# Mutating a minibinder against a Bacteroidota regulatory protein

The starting design is a 94-residue helical minibinder that lays its first two helices against a two-component transcriptional regulatory protein from Bacteroidota, or possibly one domain of it.

Target: MQRKATDTVADSKQFEFKIGRFDLNSKLRFLKLDGGEPSKLSPKENELLRLLALHENDLMPRELALTKIWRDDNYFTSRSMDVYIAKLRKYLKPDPNVEILNIHGEGFRLVINNK

Starting binder: QRREEYLRKALAIFFKIMAEVAKTEEEREEYEEVSDEVSRYYKRVIDRDNGVEELFRVMWRAIMRFYRRYGMEFDERLREFREKFREIYREALQ

Binder helix 1 rests on the target's Tyr75 and Phe76, while helix 2 runs from target Lys40 past Lys44 and Tyr84 to Asp72. All structures and binding effects here are computed and would need testing in the lab. Each mutant is built on the best design so far, called the parent.

## p.Glu29Phe + p.Glu32Gly

Binder Glu29 forms a salt bridge with target Arg29. Binder Glu32 hydrogen-bonds to target Ser42, Tyr84 and the Lys44 backbone.

The pair is predicted to make the binder far less sticky, and no reliable pose emerges. Neither replacement can supply those polar bonds, and glycine may also loosen the helix.

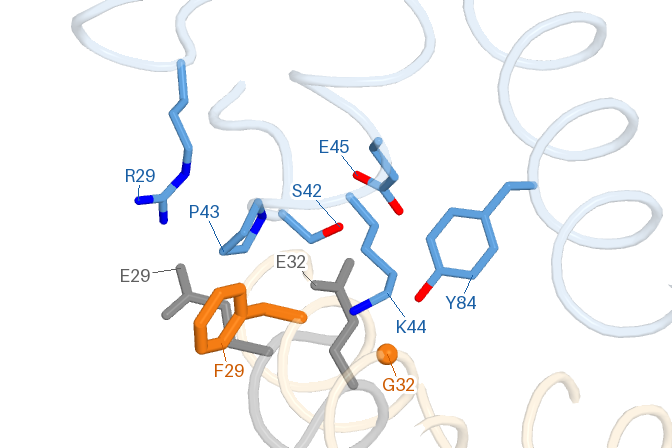
Mutations p.Glu29Phe + p.Glu32Gly overlaid on the parent's pose near target Arg29, Ser42 and Tyr84, with old side chains gray, new ones orange and target residues blue. The close-ups each come from a single predicted structure, whose polar contacts are dashed; the text goes by what most predictions agree on, which may be fewer bonds.

## p.Leu11Asp + p.Phe15Ile

Binder Leu11 lies against target Tyr75 and Phe76, and binder Phe15 covers target Phe76, Arg79, Ser80 and Val83.

The modelled hold is looser than the parent's. Asp11 still meets both rings, but Ile15 reaches only Arg79 and Val83, and binder Val38 and Ser39 lose Phe76. A charge and a smaller side chain probably suit this greasy patch poorly.

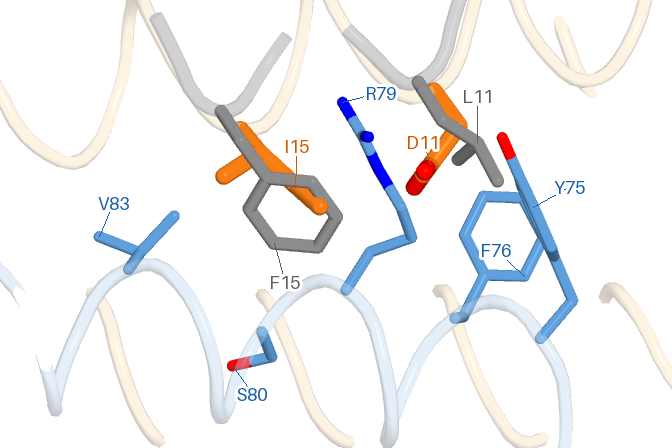
Mutations p.Leu11Asp + p.Phe15Ile beside target Tyr75, Phe76 and Val83.

## p.Phe15His + p.Glu25Asp + p.Glu32Tyr + p.Lys43Asn

Besides Phe15 and Glu32, this changes binder Glu25, which touches target Lys40, and binder Lys43, which pairs with target Asp72.

The prediction is a large regression, with no dependable placement. A bulky tyrosine may not fit Glu32's polar site, though any of the four could be responsible.

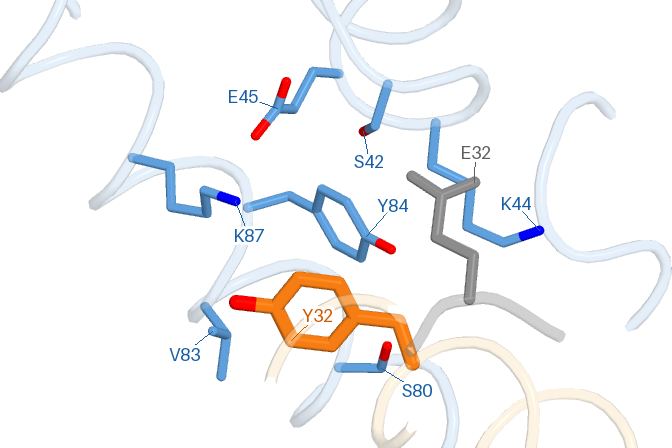
Mutation p.Glu32Tyr near target Ser42, Lys44 and Tyr84.

## p.Arg28Met + p.Lys43Gln

Binder Arg28 bridges to target Glu45 and hydrogen-bonds to target Tyr91 and the Lys40 backbone, though it sits near the like-charged Lys87. Binder Lys43 pairs with target Asp72.

The computed effect is strongly unfavorable, and the docking becomes uncertain. Losing salt bridges at both ends of the interface is the likely cost.

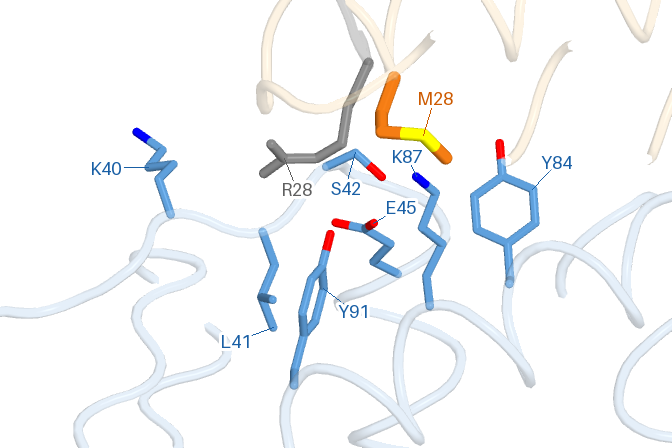
Mutation p.Arg28Met near target Lys40, Glu45 and Tyr91.

## p.Arg8Gln + p.Glu32Asp

Binder Arg8 only grazes target Tyr75, while binder Glu32 bonds to target Ser42, Lys44 and Tyr84.

These mutations render the binder stickier in the prediction, and this becomes the parent. Gln8 settles against Tyr75, and Asp32 keeps all the glutamate's bonds. The shorter acid may hold them with less flexibility, but either mutation could account for the gain.

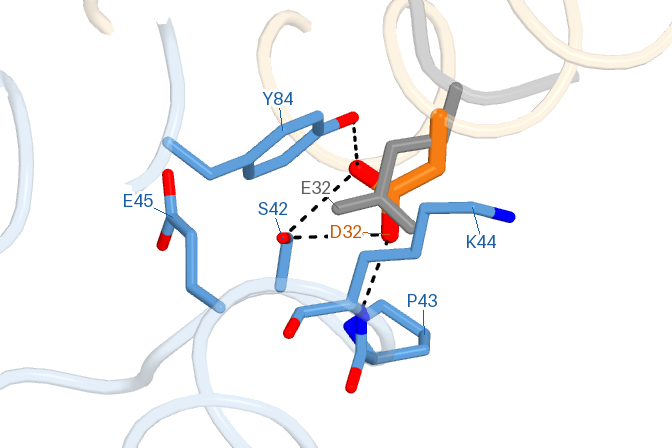
Mutation p.Glu32Asp beside target Ser42, Lys44 and Tyr84.

## p.Gln8Tyr + p.Leu11Asn + p.Glu29Lys + p.Tyr31Arg

Binder Gln8 and Leu11 touch target Tyr75, binder Glu29 pairs with target Arg29, and binder Tyr31 leans on target Tyr84 and Lys87.

The predicted grip is far looser, without a trustworthy pose. New positive charges facing target Arg29 and Lys87 plausibly repel them, and Asn11 offers less hydrophobic surface.

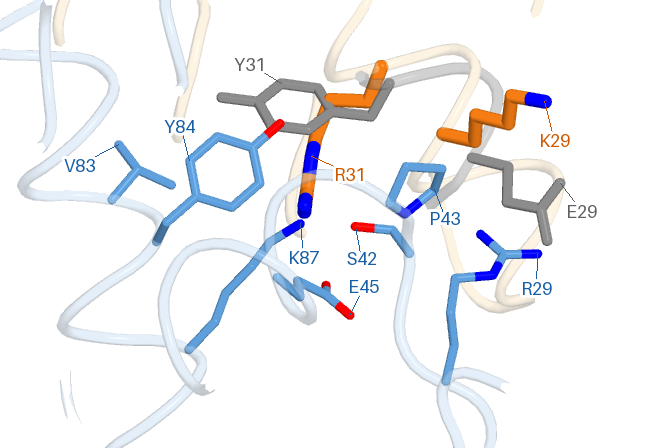
Mutations p.Glu29Lys + p.Tyr31Arg overlaid on the parent's pose near target Arg29, Tyr84 and Lys87.

## p.Ser35Gln + p.Tyr42Ser

Binder Ser35 brushes target Phe76, Ser80 and Tyr84. Binder Tyr42 rests on target Asn74 and Phe76.

This is a large computed step back, leaving no convincing complex. Ser42 in the binder would strip cover from target Phe76, and Gln35 may be too long for its space.

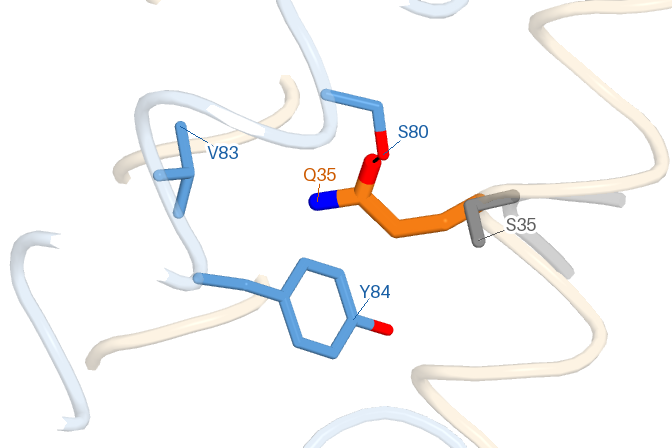
Mutation p.Ser35Gln near target Ser80, Val83 and Tyr84.

## p.Gln1Met + p.Gln8Arg

Binder Gln1 has no lasting contact with the target, and binder Gln8 touches target Tyr75.

The predicted effect on binding is unfavorable. Met1 stays off the interface and Arg8 still meets Tyr75, so contacts do not explain it. The result hints that glutamine suits position 8 better, although Met1 could contribute.

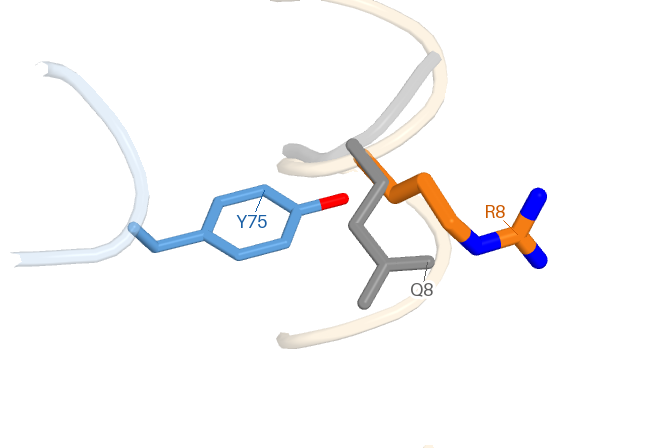
Mutation p.Gln8Arg beside target Tyr75.

## p.Arg28Glu + p.Glu29Lys + p.Tyr31Leu + p.Tyr42Thr

Binder Arg28 and Glu29 pair with target Glu45 and Arg29, while binder Tyr31 and Tyr42 lie against target Tyr84 and Phe76, respectively.

The binder comes out far less sticky in the model, with no settled pose. Both salt bridges would become like-charge encounters, probably compounded by the loss of two rings.

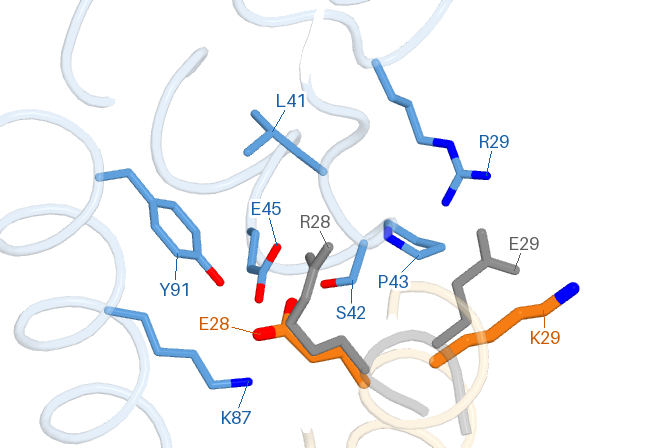
Mutations p.Arg28Glu + p.Glu29Lys overlaid on the parent's pose near target Arg29 and Glu45.

## p.Ser35Val + p.Ser39Asn

Binder Ser35 makes only glancing contacts, and binder Ser39 touches target Phe76.

The predicted hold is tighter, and this mutant becomes the parent. Val35 nestles against target Lys44 and Phe76. Asn39 keeps Phe76 and adds hydrogen bonds to target Asp72 and Asn74. Valine likely fills spare room while the amide reaches the target's polar loop, though their shares cannot be separated.

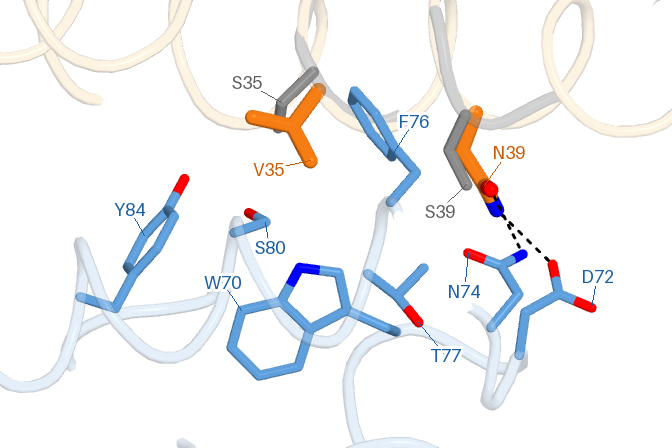
Mutations p.Ser35Val + p.Ser39Asn near target Asp72, Asn74 and Phe76.

## p.Gln8Met + p.Glu29Gln + p.Asp32Ile + p.Val38Ile

Binder Gln8 and Val38 touch target Tyr75 and Phe76, respectively. Binder Glu29 pairs with target Arg29, and binder Asp32 bonds to target Ser42, Lys44 and Tyr84.

The calculation shows a large regression and no reliable docking. Removing both acids is the likeliest cause, especially as isoleucine's side chain cannot hydrogen-bond.

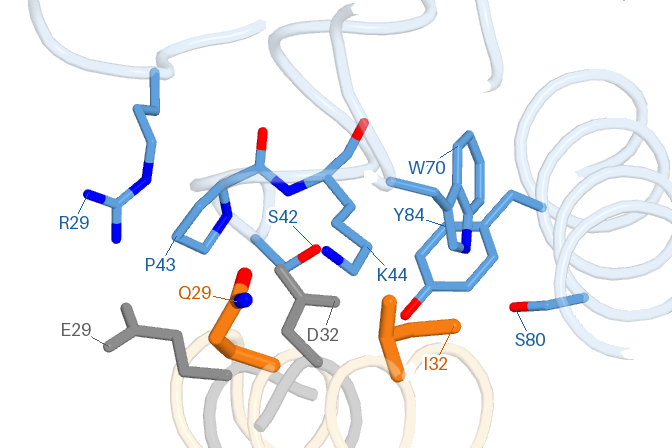
Mutations p.Glu29Gln + p.Asp32Ile overlaid on the parent's pose near target Arg29, Ser42 and Tyr84.

## p.Gln8Met + p.Asp32Pro

Binder Gln8 sits on target Tyr75, and binder Asp32 bonds to target Ser42, Lys44 and Tyr84.

The expected effect is strongly unfavorable, and the pose is uncertain. Proline would remove those bonds and could kink helix 2, although a cost from Met8 cannot be excluded.

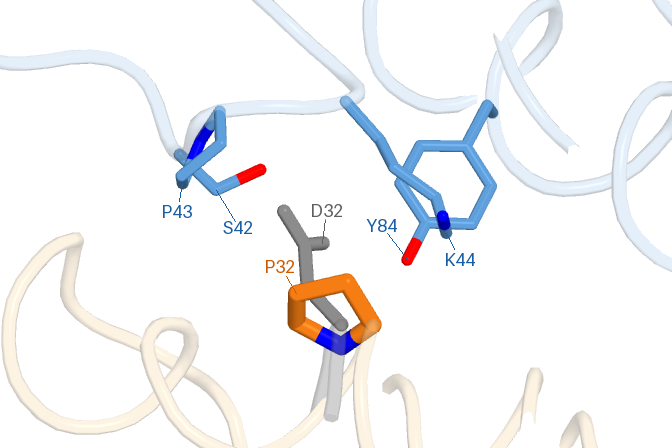
Mutation p.Asp32Pro overlaid on the parent's pose near target Ser42, Lys44 and Tyr84.

## p.Ala12Ser + p.Glu29Asp

Binder Ala12 makes no persistent target contact. Binder Glu29 pairs with target Arg29 and touches target Ser42.

The binder is predicted to be about as sticky as before, so the parent stays. Ser12 remains off the interface, Asp29 keeps the salt bridge but loses Ser42, and binder Asn39 picks up target Thr77. At position 29, charge seems to matter more than length.

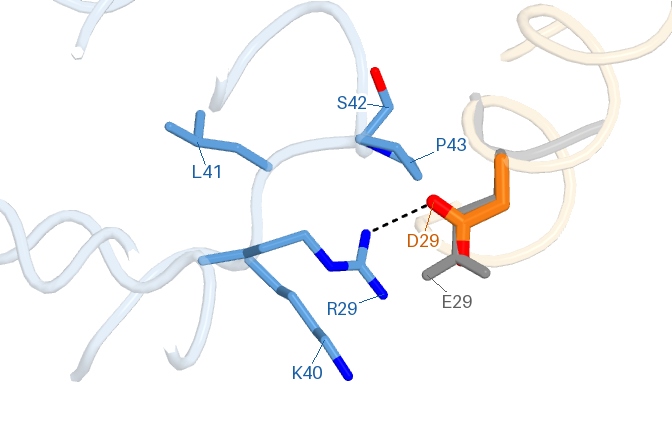
Mutation p.Glu29Asp beside target Arg29 and Ser42.

## p.Arg28Glu + p.Tyr31His + p.Asp36Tyr + p.Tyr42Phe

Binder Arg28 and Asp36 form salt bridges with target Glu45 and Lys44. Binder Tyr31 touches target Tyr84, and binder Tyr42 touches target Asn74 and Phe76.

The computed hold is far looser, with no credible placement. Reversing one charge and erasing another probably matters more than the ring swaps.

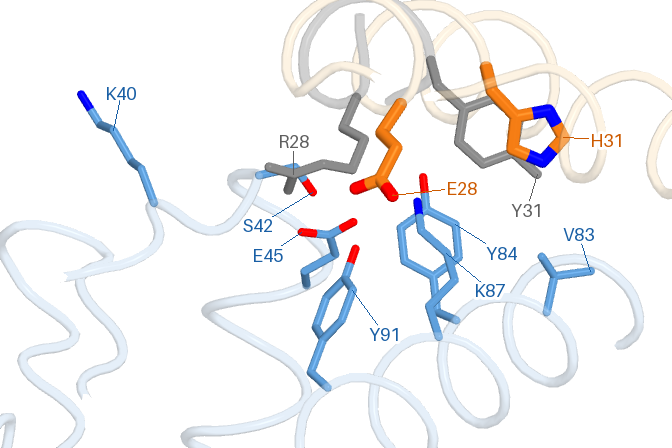
Mutations p.Arg28Glu + p.Tyr31His overlaid on the parent's pose near target Glu45 and Tyr84.

## p.Arg28Phe + p.Asn39Ile

Binder Arg28 bonds to target Glu45 and the Lys40 backbone, and binder Asn39 to target Asp72 and Asn74.

This is a large predicted regression that leaves the docking unresolved. Both replacements are hydrophobic, which likely leaves those polar target groups without partners.

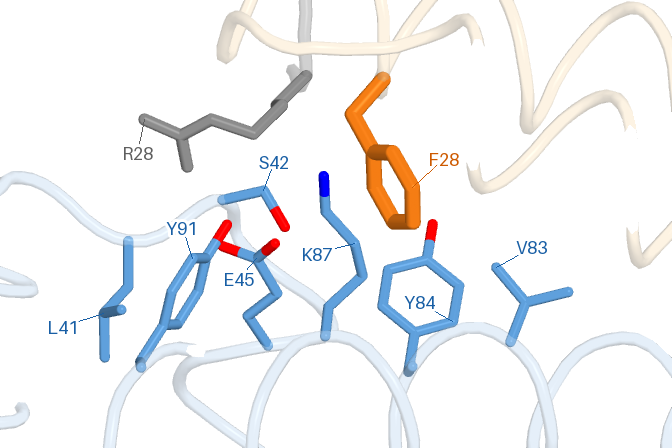
Mutation p.Arg28Phe near target Glu45, Lys87 and Tyr91.

## p.Ala12Ser + p.Glu29Asp + p.Tyr31Met + p.Tyr70His

Binder Glu29 pairs with target Arg29, and binder Tyr31 leans on target Tyr84. Binder Ala12 and Tyr70, the latter in helix 3, lack lasting target contacts.

The predicted effect is favorable, and all four are kept. Asp29 retains the salt bridge and Met31 stays on Tyr84, while Ser12 and His70 remain off the interface and binder Gln8 loses target Tyr75. Since p.Ala12Ser + p.Glu29Asp made little difference earlier, the gain probably involves Met31 or His70. Flexible methionine may fit better, but the contacts do not show why.

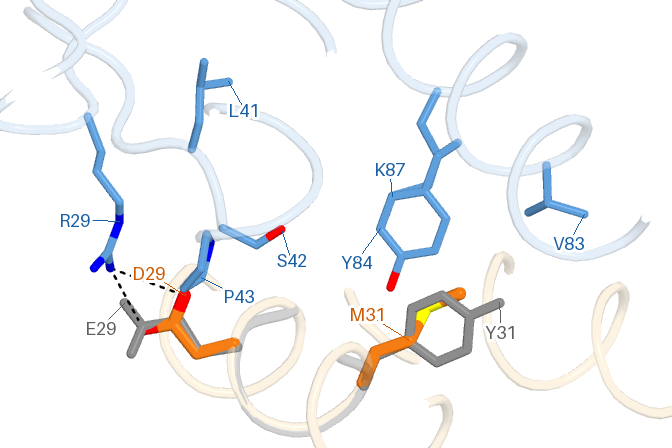
Mutations p.Glu29Asp + p.Tyr31Met near target Arg29 and Tyr84.

## The resulting design

That last mutant is the best overall, with a confidently modelled interface and far better predicted binding than the start. It carries p.Arg8Gln + p.Ala12Ser + p.Glu29Asp + p.Tyr31Met + p.Glu32Asp + p.Ser35Val + p.Ser39Asn + p.Tyr70His.

Final binder: QRREEYLQKALSIFFKIMAEVAKTEEERDEMDEVVDEVNRYYKRVIDRDNGVEELFRVMWRAIMRFYRRHGMEFDERLREFREKFREIYREALQ

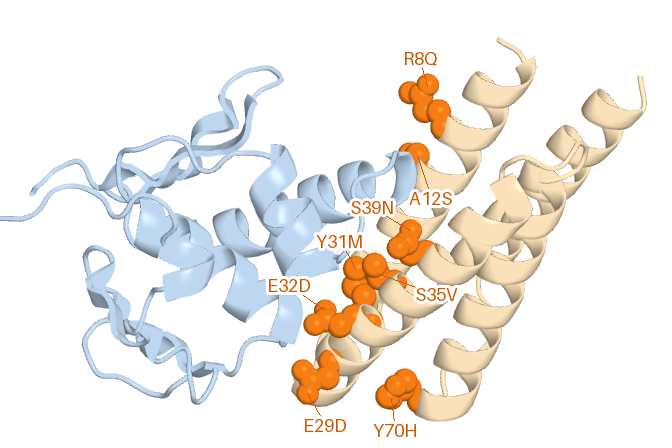
The final complex, with the target pale blue, the binder pale orange and side chains that differ from the start as orange spheres.

## What this target wants

The predictions favor hydrophobic cover around target Phe76, supplied by binder Leu11, Phe14, Phe15, Val35, Val38 and Tyr42, with Met31 against target Tyr84.

Around that patch, they favor matched polar partners. An acid at binder position 32, aspartate in the best design, bonds to target Ser42, Tyr84 and the Lys44 backbone. Binder Arg28 meets target Glu45, either acid at binder 29 meets target Arg29, and binder Asp36 meets target Lys44. Binder Asn39 and Lys43 engage the target's Asp72 loop.

Most of these preferences are inferred from combined mutations. With that caveat, the predictions argue against reversing charges, making the polar anchors hydrophobic, putting glycine or proline at position 32, and shrinking or charging the side chains that cover target Phe76.